Designing a minibinder against a DUF1330 protein

Let's begin with an aspartate. It sits on a helix of our target, a DUF1330 domain-containing protein from Rhodobacterales, and places a negative charge right beside a patch of alanines. A 70-residue minibinder lies against this mixed surface. The structures are predictions, and each verdict on binding is computed from their interfaces rather than measured.

Here is the target: MEDEFGQSFVNSPPFHRDGPKRGYWVISIRILDEARYFTYLEAAIDAIDSLGGRMVIRSPEVIVGVGTPKPRLVVVEFGSLADAQKAFEDIAQQTAMLLYEGIAEYDLAIVEGYDDFG

And here is the starting binder: SSAYVALYFLFVFLLVDYLYDPDVDEETKEALKEYYDELRSIFRSGAPEEEFEEVFQEFLELIKEIEEQQ

A model of the two together, with the target as the first chain:
């Protein structure tokens, strides 16, 4: 993405952070019981914060481009992929109970952030 | 810690079962909400797990009372 003068707006300072790439939970959700879900969500946010995560996308609704995605999307950011994996291990039993109780259905993927230099 | 997070979720699971139970009277639901506010505040502040456990034991006594009335 350079103009004919060789200038690049994506790379003026070093465009990559020191240290490891960030880790992420990408969560697609269908709510089955709204009242219970939002109370559990408050607890989940508190737990995520205590585990070093930060909710960076908390979509009230998903605008569908193509396909049939679940109607809600949440993305949580962690300091590294390893941090995201460890945090999931710490909370996984509790989140599985949401499915057991009929409160929500969800898919959770754990991924590493993309570095646009490389 | 994972143990502290597990304790917090145990509290919330118990709370939700009674808070949204139509057979629990409104005065009791108000007491449940007060425990929710207090225990959530303790957890969010980063206070030691022992502080949470002390209040959680009081909450469990309220749960026992509810079960005895039903």
């Amino acid at each position: 993405m350079e103009d004919e003068f060789g200038q690049s707006f994506v790379n003026s300072p070093p465009f990559h952070r020191d240290g490891p790439k960030r880790g992420y939970w990408v969560i697609s959700i269908r709510i089955l019981d709204e009242a219970r879900y939002f109370t559990y969500l408050e607890a989940a946010i508190d737990a995520i914060d205590s585990l070093g995560g930060r909710m960076v996308i908390r979509s009230p609704e998903v605008i569908v481009g193509v396909g049939t995605p679940k109607p809600r999307l949440v993305v949580v950011e962690f300091g590294s992929l390893a941090d995201a994996q460890k945090a999931f291990e710490d909370i996984a039993q509790q989140t599985a109970m949401l499915l057991y109780e009929g409160i929500a259905e969800y898919d959770l993927a754990i991924v590493e952030g993309y570095d646009d230099f490389g | 810690s994972s143990a502290y997070v597990a304790l917090y979720f145990l509290f919330v699971f118990l709370l939700v079962d009674y808070l949204y139970d139509p057979d629990v009277d409104e005065e009791t639901k108000e007491a449940l909400k007060e425990y929710y506010d207090e225990l959530r505040s303790i957890f969010r502040s980063g206070a030691p797990e022992e502080e949470f456990e002390e209040v959680f034991q009081e909450f469990l006594e309220l749960i026992k009372e509810i079960e005895e009335q039903q």

Our aspartate is the target's D46. From the binder's second helix, R40 and R44 form salt bridges with it, and F43 rests against it. From the first helix, Y8 hydrogen bonds to it, while V5, F9, V12, F13, V16 and Y20 line up along the surrounding surface. Each trial mutates the best design so far, which we'll call the template, and is compared with it.

1. We change V to T at position 12 and V to A at position 16, and predicted affinity falls. Binder V12 lies against the target's Y40 and A43, whereas threonine touches T39 and A43. Alanine at 16 keeps target Y40 but lets go of R36 and T39. A new salt bridge between binder D17 and target R36 apparently cannot make up for the thinner packing, though either mutation could be responsible.

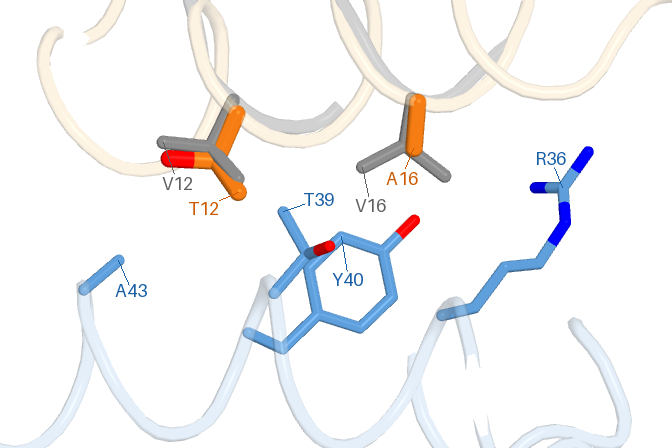
V to T at 12 and V to A at 16 near target R36, T39, Y40 and A43, with old side chains gray, new ones orange and target residues blue. The close-ups each come from a single predicted structure, whose polar contacts are dashed; a bond that most other predictions lack is treated as absent in the text.

2. With Y to I at position 8, predicted binding is much weaker. The binder's tyrosine covers target A43 and D46 and hydrogen bonds to D46. The isoleucine version has no reliable placement on the target, so we have no new contacts to read. Perhaps a short, branched side chain cannot stand in for a flat ring here.

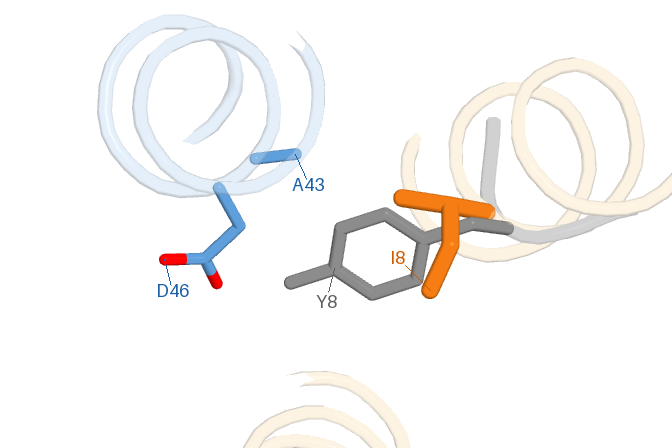
Y to I at position 8, with target A43 and D46.

3. Now take V to A at position 16 together with F to L at position 43. Predicted affinity falls sharply. In the template, the valine meets target R36, T39 and Y40, and the phenylalanine meets D46, A47 and S50. Both mutations remove nonpolar bulk, one from each helix, and the modelled complex becomes too uncertain to divide the blame.

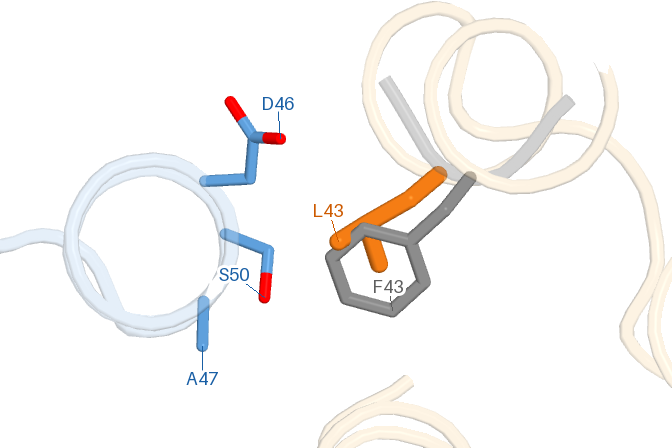
F to L at position 43, with target D46, A47 and S50.

4. We try V to I at position 16, and predicted affinity rises. Isoleucine touches the same target residues, R36, T39 and Y40, and its extra carbon probably fills the space among them better. Nearby, binder F9 trades target A43 for Y40, F13 reaches I103, and V12 loses Y40. Binder D17 also comes close to the like charge of target E101. This design becomes the template.

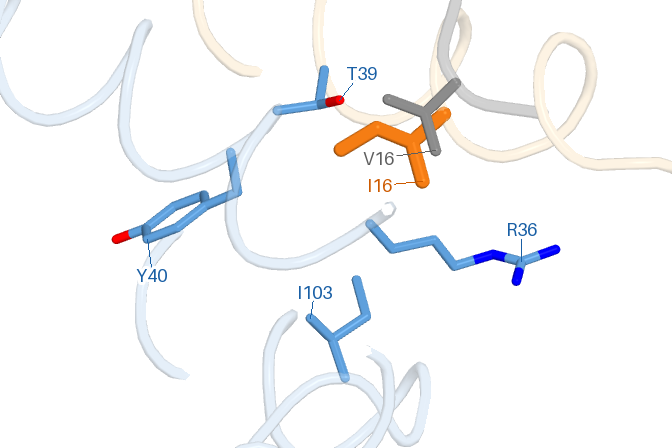
V to I at position 16, with target R36, T39, Y40 and I103.

5. After V to A at position 5, predicted binding is weaker. Alanine still touches target L51, but presumably covers less of that greasy side chain than valine does. Farther away, binder Y36 comes off target T39, and binder R40 stops packing against E42.

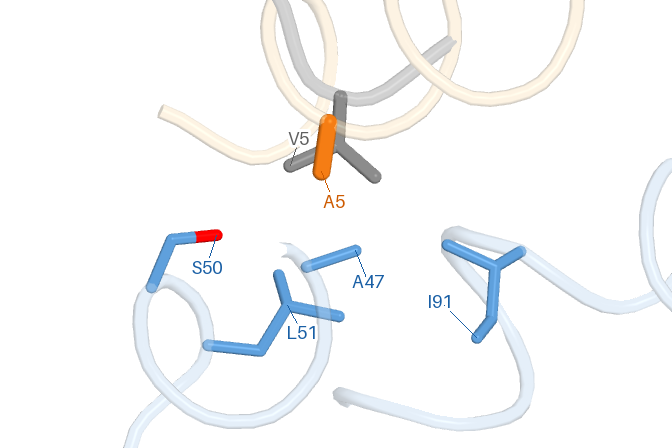
V to A at position 5, with target A47, S50, L51 and I91.

6. The mutation is R to H at position 40, and predicted affinity falls. The binder's arginine forms salt bridges with target E42 and D46. Histidine, shorter and mostly neutral, manages only a hydrogen bond to D46. Binder Y36 shifts its packing from target T39 to E42, and Y8 stops packing on D46. This acidic spot seems to suit a long, positive side chain.

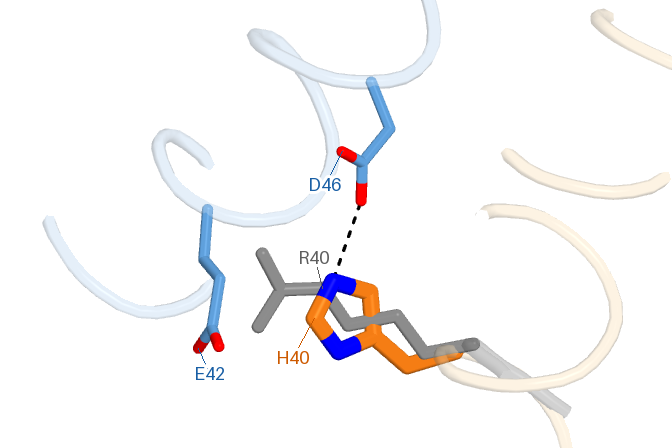
R to H at position 40, with target E42 and D46.

7. Put in F to N at position 43, and predicted affinity drops steeply. The binder's ring spreads over target D46, A47 and S50, while the small polar amide only grazes D46. The first helix loses packing too: S2 with target D90, V5 with L51, and Y8 with D46. The ring may therefore help seat both helices.

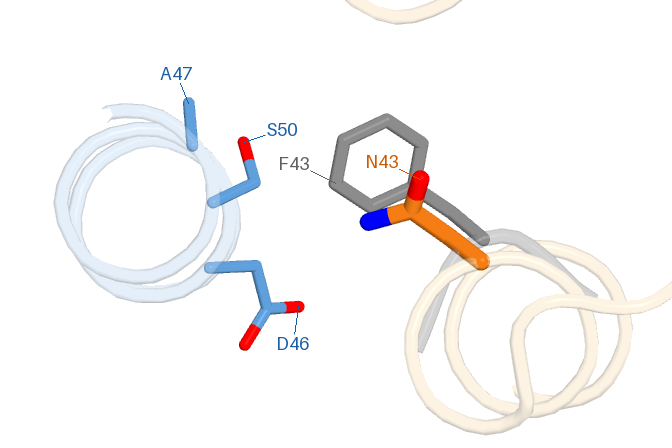
F to N at position 43, with target D46, A47 and S50.

8. For F to Y at position 9, predicted binding is weaker. Both rings touch target Y40, A44, A47, I91 and Q94, so the contacts alone don't explain it. One possibility is that the added hydroxyl is crowded, or short of a partner, in this largely nonpolar pocket.

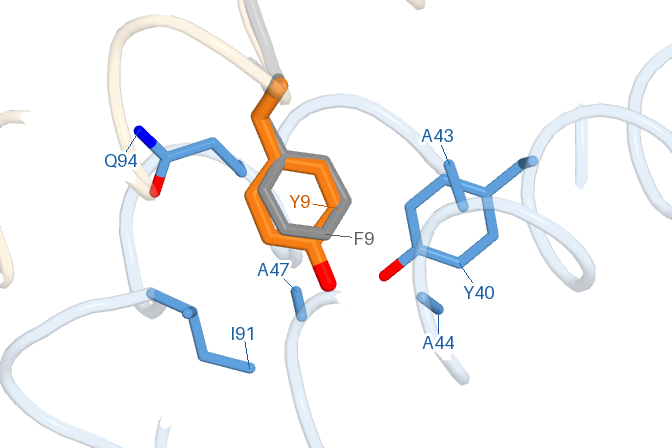
F to Y at position 9, with target Y40, A43, A44, A47, I91 and Q94.

9. Here is F to L at position 43, this time alone, and predicted binding is far weaker. Leucine keeps target D46, A47 and S50, but its neighbors move. Binder Y8 loses its packing and hydrogen bond with D46, and Y20 stops packing on target T39, although V12 gains target Y40 and Y36 gains A43. Taken with the asparagine result, this suggests that the position needs the breadth of a ring as well as its greasiness.

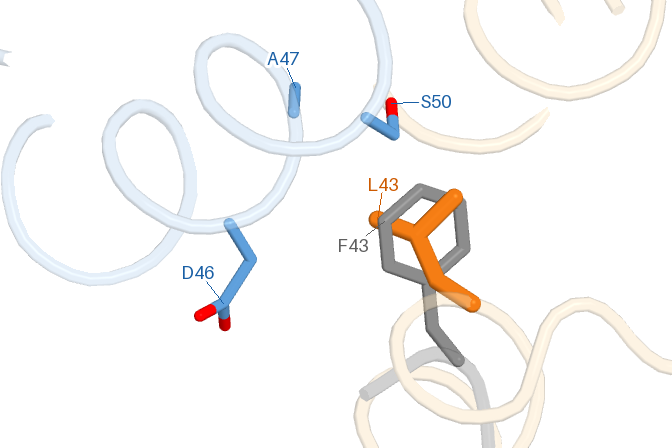
F to L at position 43, with target D46, A47 and S50.

10. We change F to S at position 13. Predicted affinity falls. The binder's phenylalanine nestles among target Y40, Q94, M97, L98 and I103, whereas serine just brushes M97, probably leaving a hydrophobic hollow unfilled. Binder Y36 also slips off target T39.

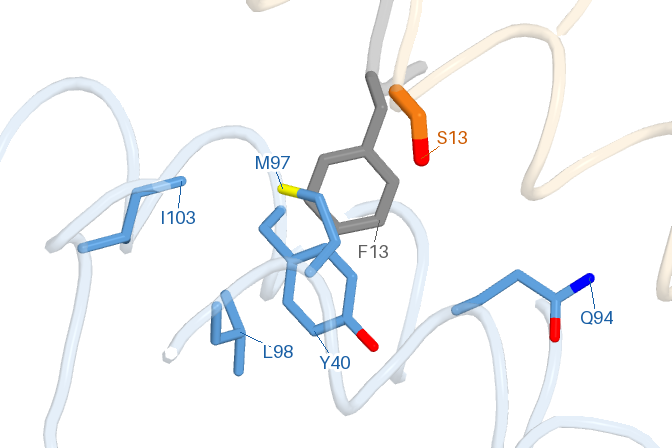
F to S at position 13, with target Y40, Q94, M97, L98 and I103.

11. With Y to R at position 20, predicted affinity falls a long way. The binder's tyrosine lies along target A35, R36 and T39, with a hydrogen bond to T39 and a backbone one to R36. Arginine hardly reaches A35 and R36, and its charge may be unwelcome beside the target's own arginine. Small gains elsewhere, such as binder F9 on target A43, come with losses, including F13 on L98.

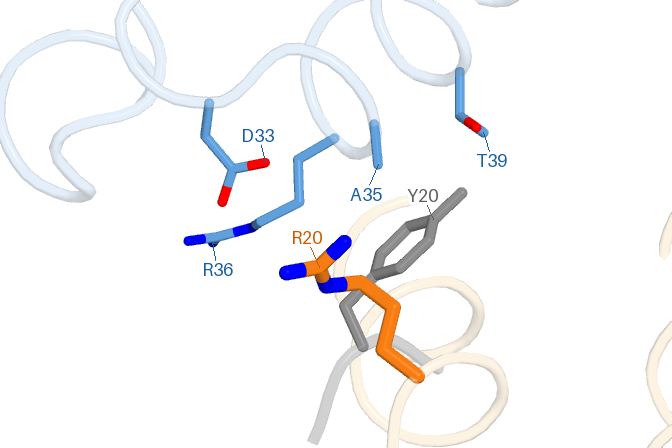
Y to R at position 20, with target D33, A35, R36 and T39.

12. This trial pairs F to N at position 9 with Y to D at position 20, and predicted binding is much weaker. No dependable arrangement of the complex emerges. The binder gives up one ring in the pocket by target A47 and I91, and another against A35, R36 and T39. Small polar groups plausibly replace neither, but we can't separate their effects.

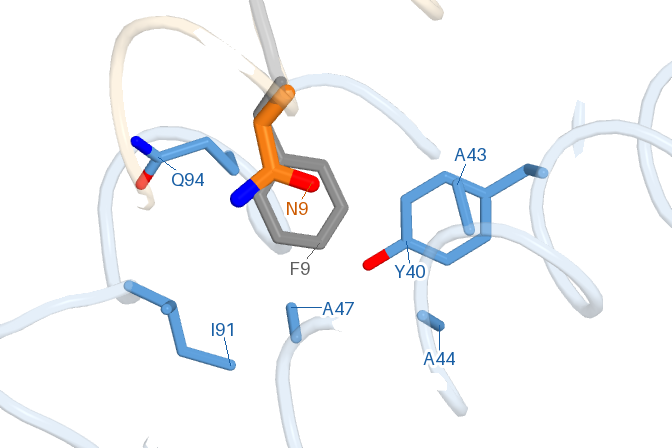
F to N at position 9, with target Y40, A43, A44, A47, I91 and Q94.

13. Next come D to N at position 17 and Y to S at position 20. Predicted affinity falls heavily. Asparagine removes the like-charge pairing with target E101 but finds no lasting contact. Serine only skims target R36, without the tyrosine's hydrogen bonds, and binder F13 loses target Y40 and I103. Any relief from repulsion seems to be outweighed, though neither mutation is tested alone.

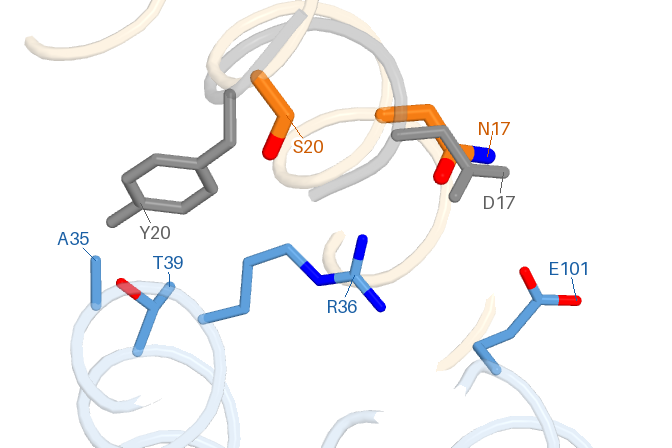
D to N at 17 and Y to S at 20, with target A35, R36, T39 and E101.

14. When we make F to M at position 13, predicted binding is weaker. Methionine holds on to target Y40 and M97 but misses Q94, L98 and I103, and binder Y20 stops packing against target T39. A slender chain, even a hydrophobic one, seems unable to span this hollow as the ring does.

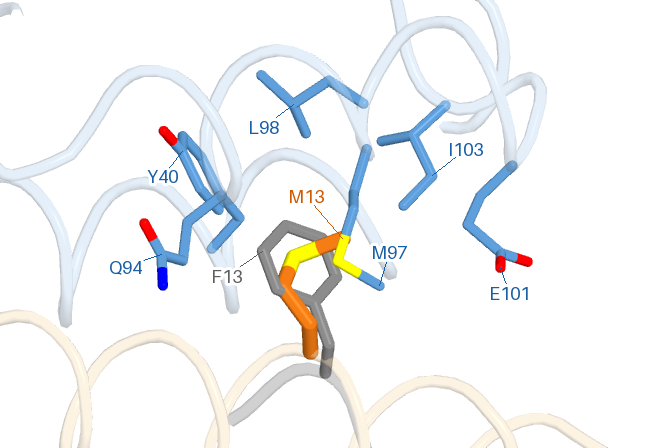
F to M at position 13, with target Y40, Q94, M97, L98, E101 and I103.

15. Combine F to H at position 13 with R to T at position 44, and predicted affinity falls. Histidine, a smaller and more polar ring, keeps only target M97. Threonine still touches target D46 but cannot form the salt bridge, and binder R40 moves its packing from E42 to D46. The cost could come from either mutation or both.

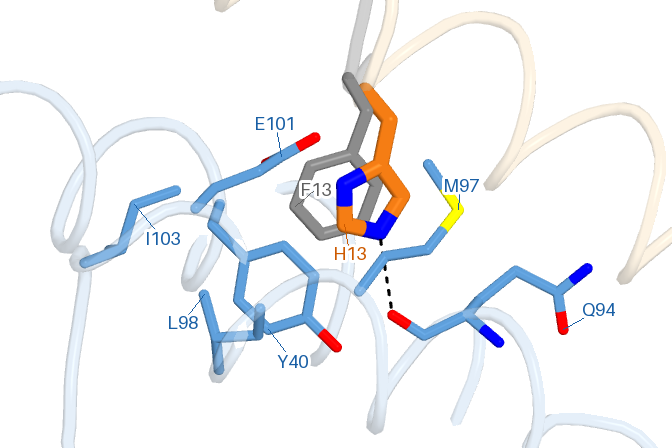
F to H at position 13, with target Y40, Q94, M97, L98, E101 and I103.

16. We make F to M at position 13 and R to Y at position 40. Predicted binding is far weaker, and the binder's placement is too doubtful to interpret. Methionine alone costs less than this, so the tyrosine probably adds to the damage, since it cannot form the arginine's salt bridges with target E42 and D46.

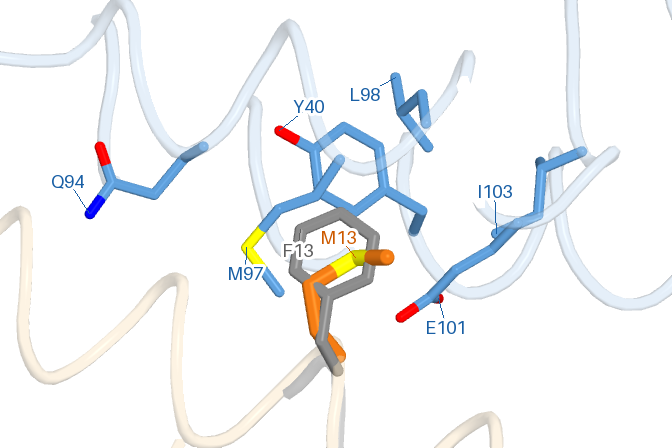
F to M at position 13, with target Y40, Q94, M97, L98, E101 and I103.

17. With Y to F at position 8, predicted binding is stronger. The hydrogen bond to target D46 disappears, but the ring stays on A43 and D46 and now reaches A47. Binder R40 gains packing on target A43, while Y36 loses its hydrogen bond to E42. Recall the isoleucine at this position: the ring appears to matter, and without its hydroxyl it may settle better onto the alanines. We carry F8 forward with I16 in the new template.

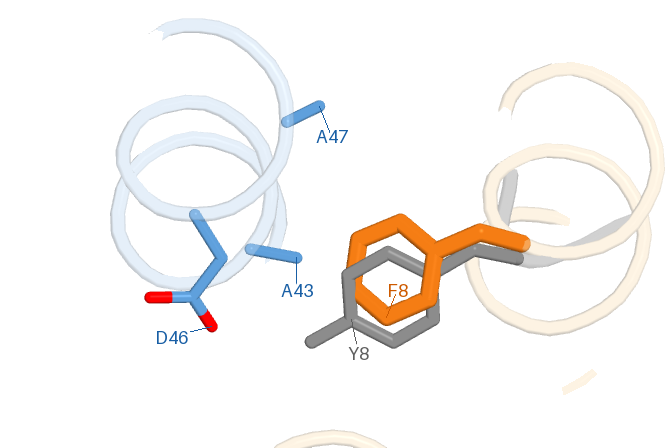
Y to F at position 8, with target A43, D46 and A47.

18. Now we apply V to A at position 5 and Y to F at position 20, and predicted affinity falls sharply. Alanine still meets target L51. Phenylalanine keeps its packing on target A35 and R36, but loses T39 and the hydrogen bonds to T39 and the A35 backbone. Binder F8 also leaves target D46 and A47. The alanine alone is less costly on the earlier template, which hints, without proving it, that this hydroxyl is useful.

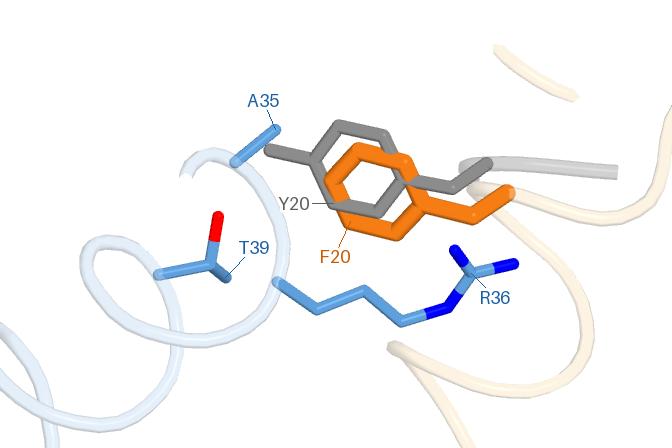
Y to F at position 20, with target A35, R36 and T39.

19. We change A to R at position 6 and F to L at position 9, and predicted affinity rises. Where alanine only grazes target Q94, arginine lies along D90 and Q94 and hydrogen bonds to the D90 backbone. Leucine gives up target Y40 and A44 but keeps A47, I91 and Q94, and binder V5 gains A47. The arginine's reach, the leucine's fit, or both could explain the gain. Both mutations join the template.

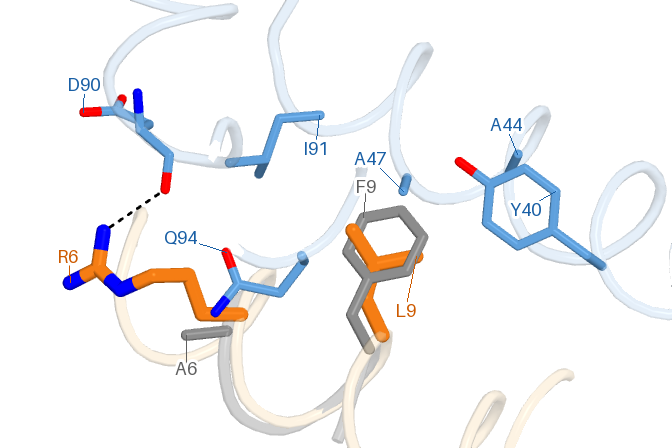
A to R at 6 and F to L at 9, with target Y40, A44, A47, D90, I91 and Q94.

That brings us to the best design overall, which carries R6, F8, L9 and I16. Its predicted binding is far stronger than that of the starting binder, and its interface is modelled with confidence.

Here is its sequence: SSAYVRLFLLFVFLLIDYLYDPDVDEETKEALKEYYDELRSIFRSGAPEEEFEEVFQEFLELIKEIEEQQ

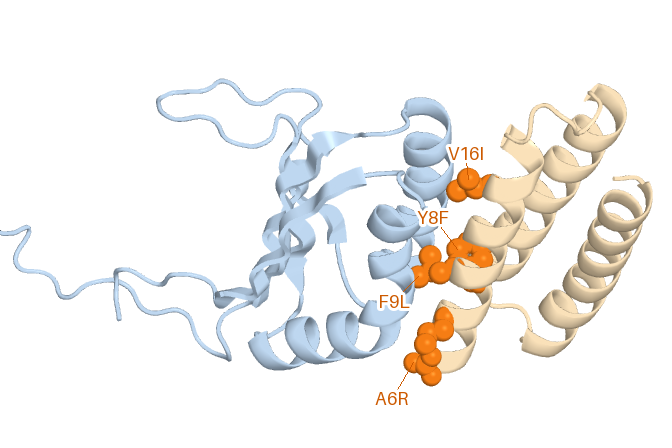
The whole final complex, with the target pale blue, the binder pale orange and the side chains that differ from the start as orange spheres.

So what does this target want? Around its D46, the predictions favor nonpolar rings beside positive charges. Phenylalanines at binder positions 8 and 43 cover D46 and the neighboring alanines. Arginine at binder position 40 supplies a salt bridge, as does the one at 44, though that one is never tested alone.

Along the rest of the binder's first helix, they favor well-fitted hydrophobic side chains: valine at 5 against target L51, phenylalanine at 13 among Y40, M97, L98 and I103, and isoleucine at 16 against R36, T39 and Y40. Leucine at 9, by target A47 and I91, is favored in combination with arginine at 6, which reaches D90. At binder position 20 they favor tyrosine, which both packs and hydrogen bonds around target A35 and T39.

They argue against shrinking the binder's side chain at 5, losing the charge at 40, putting a hydroxyl on the ring at 8 or 9, and trading the rings at 8, 13, 20 or 43 for smaller or more flexible side chains.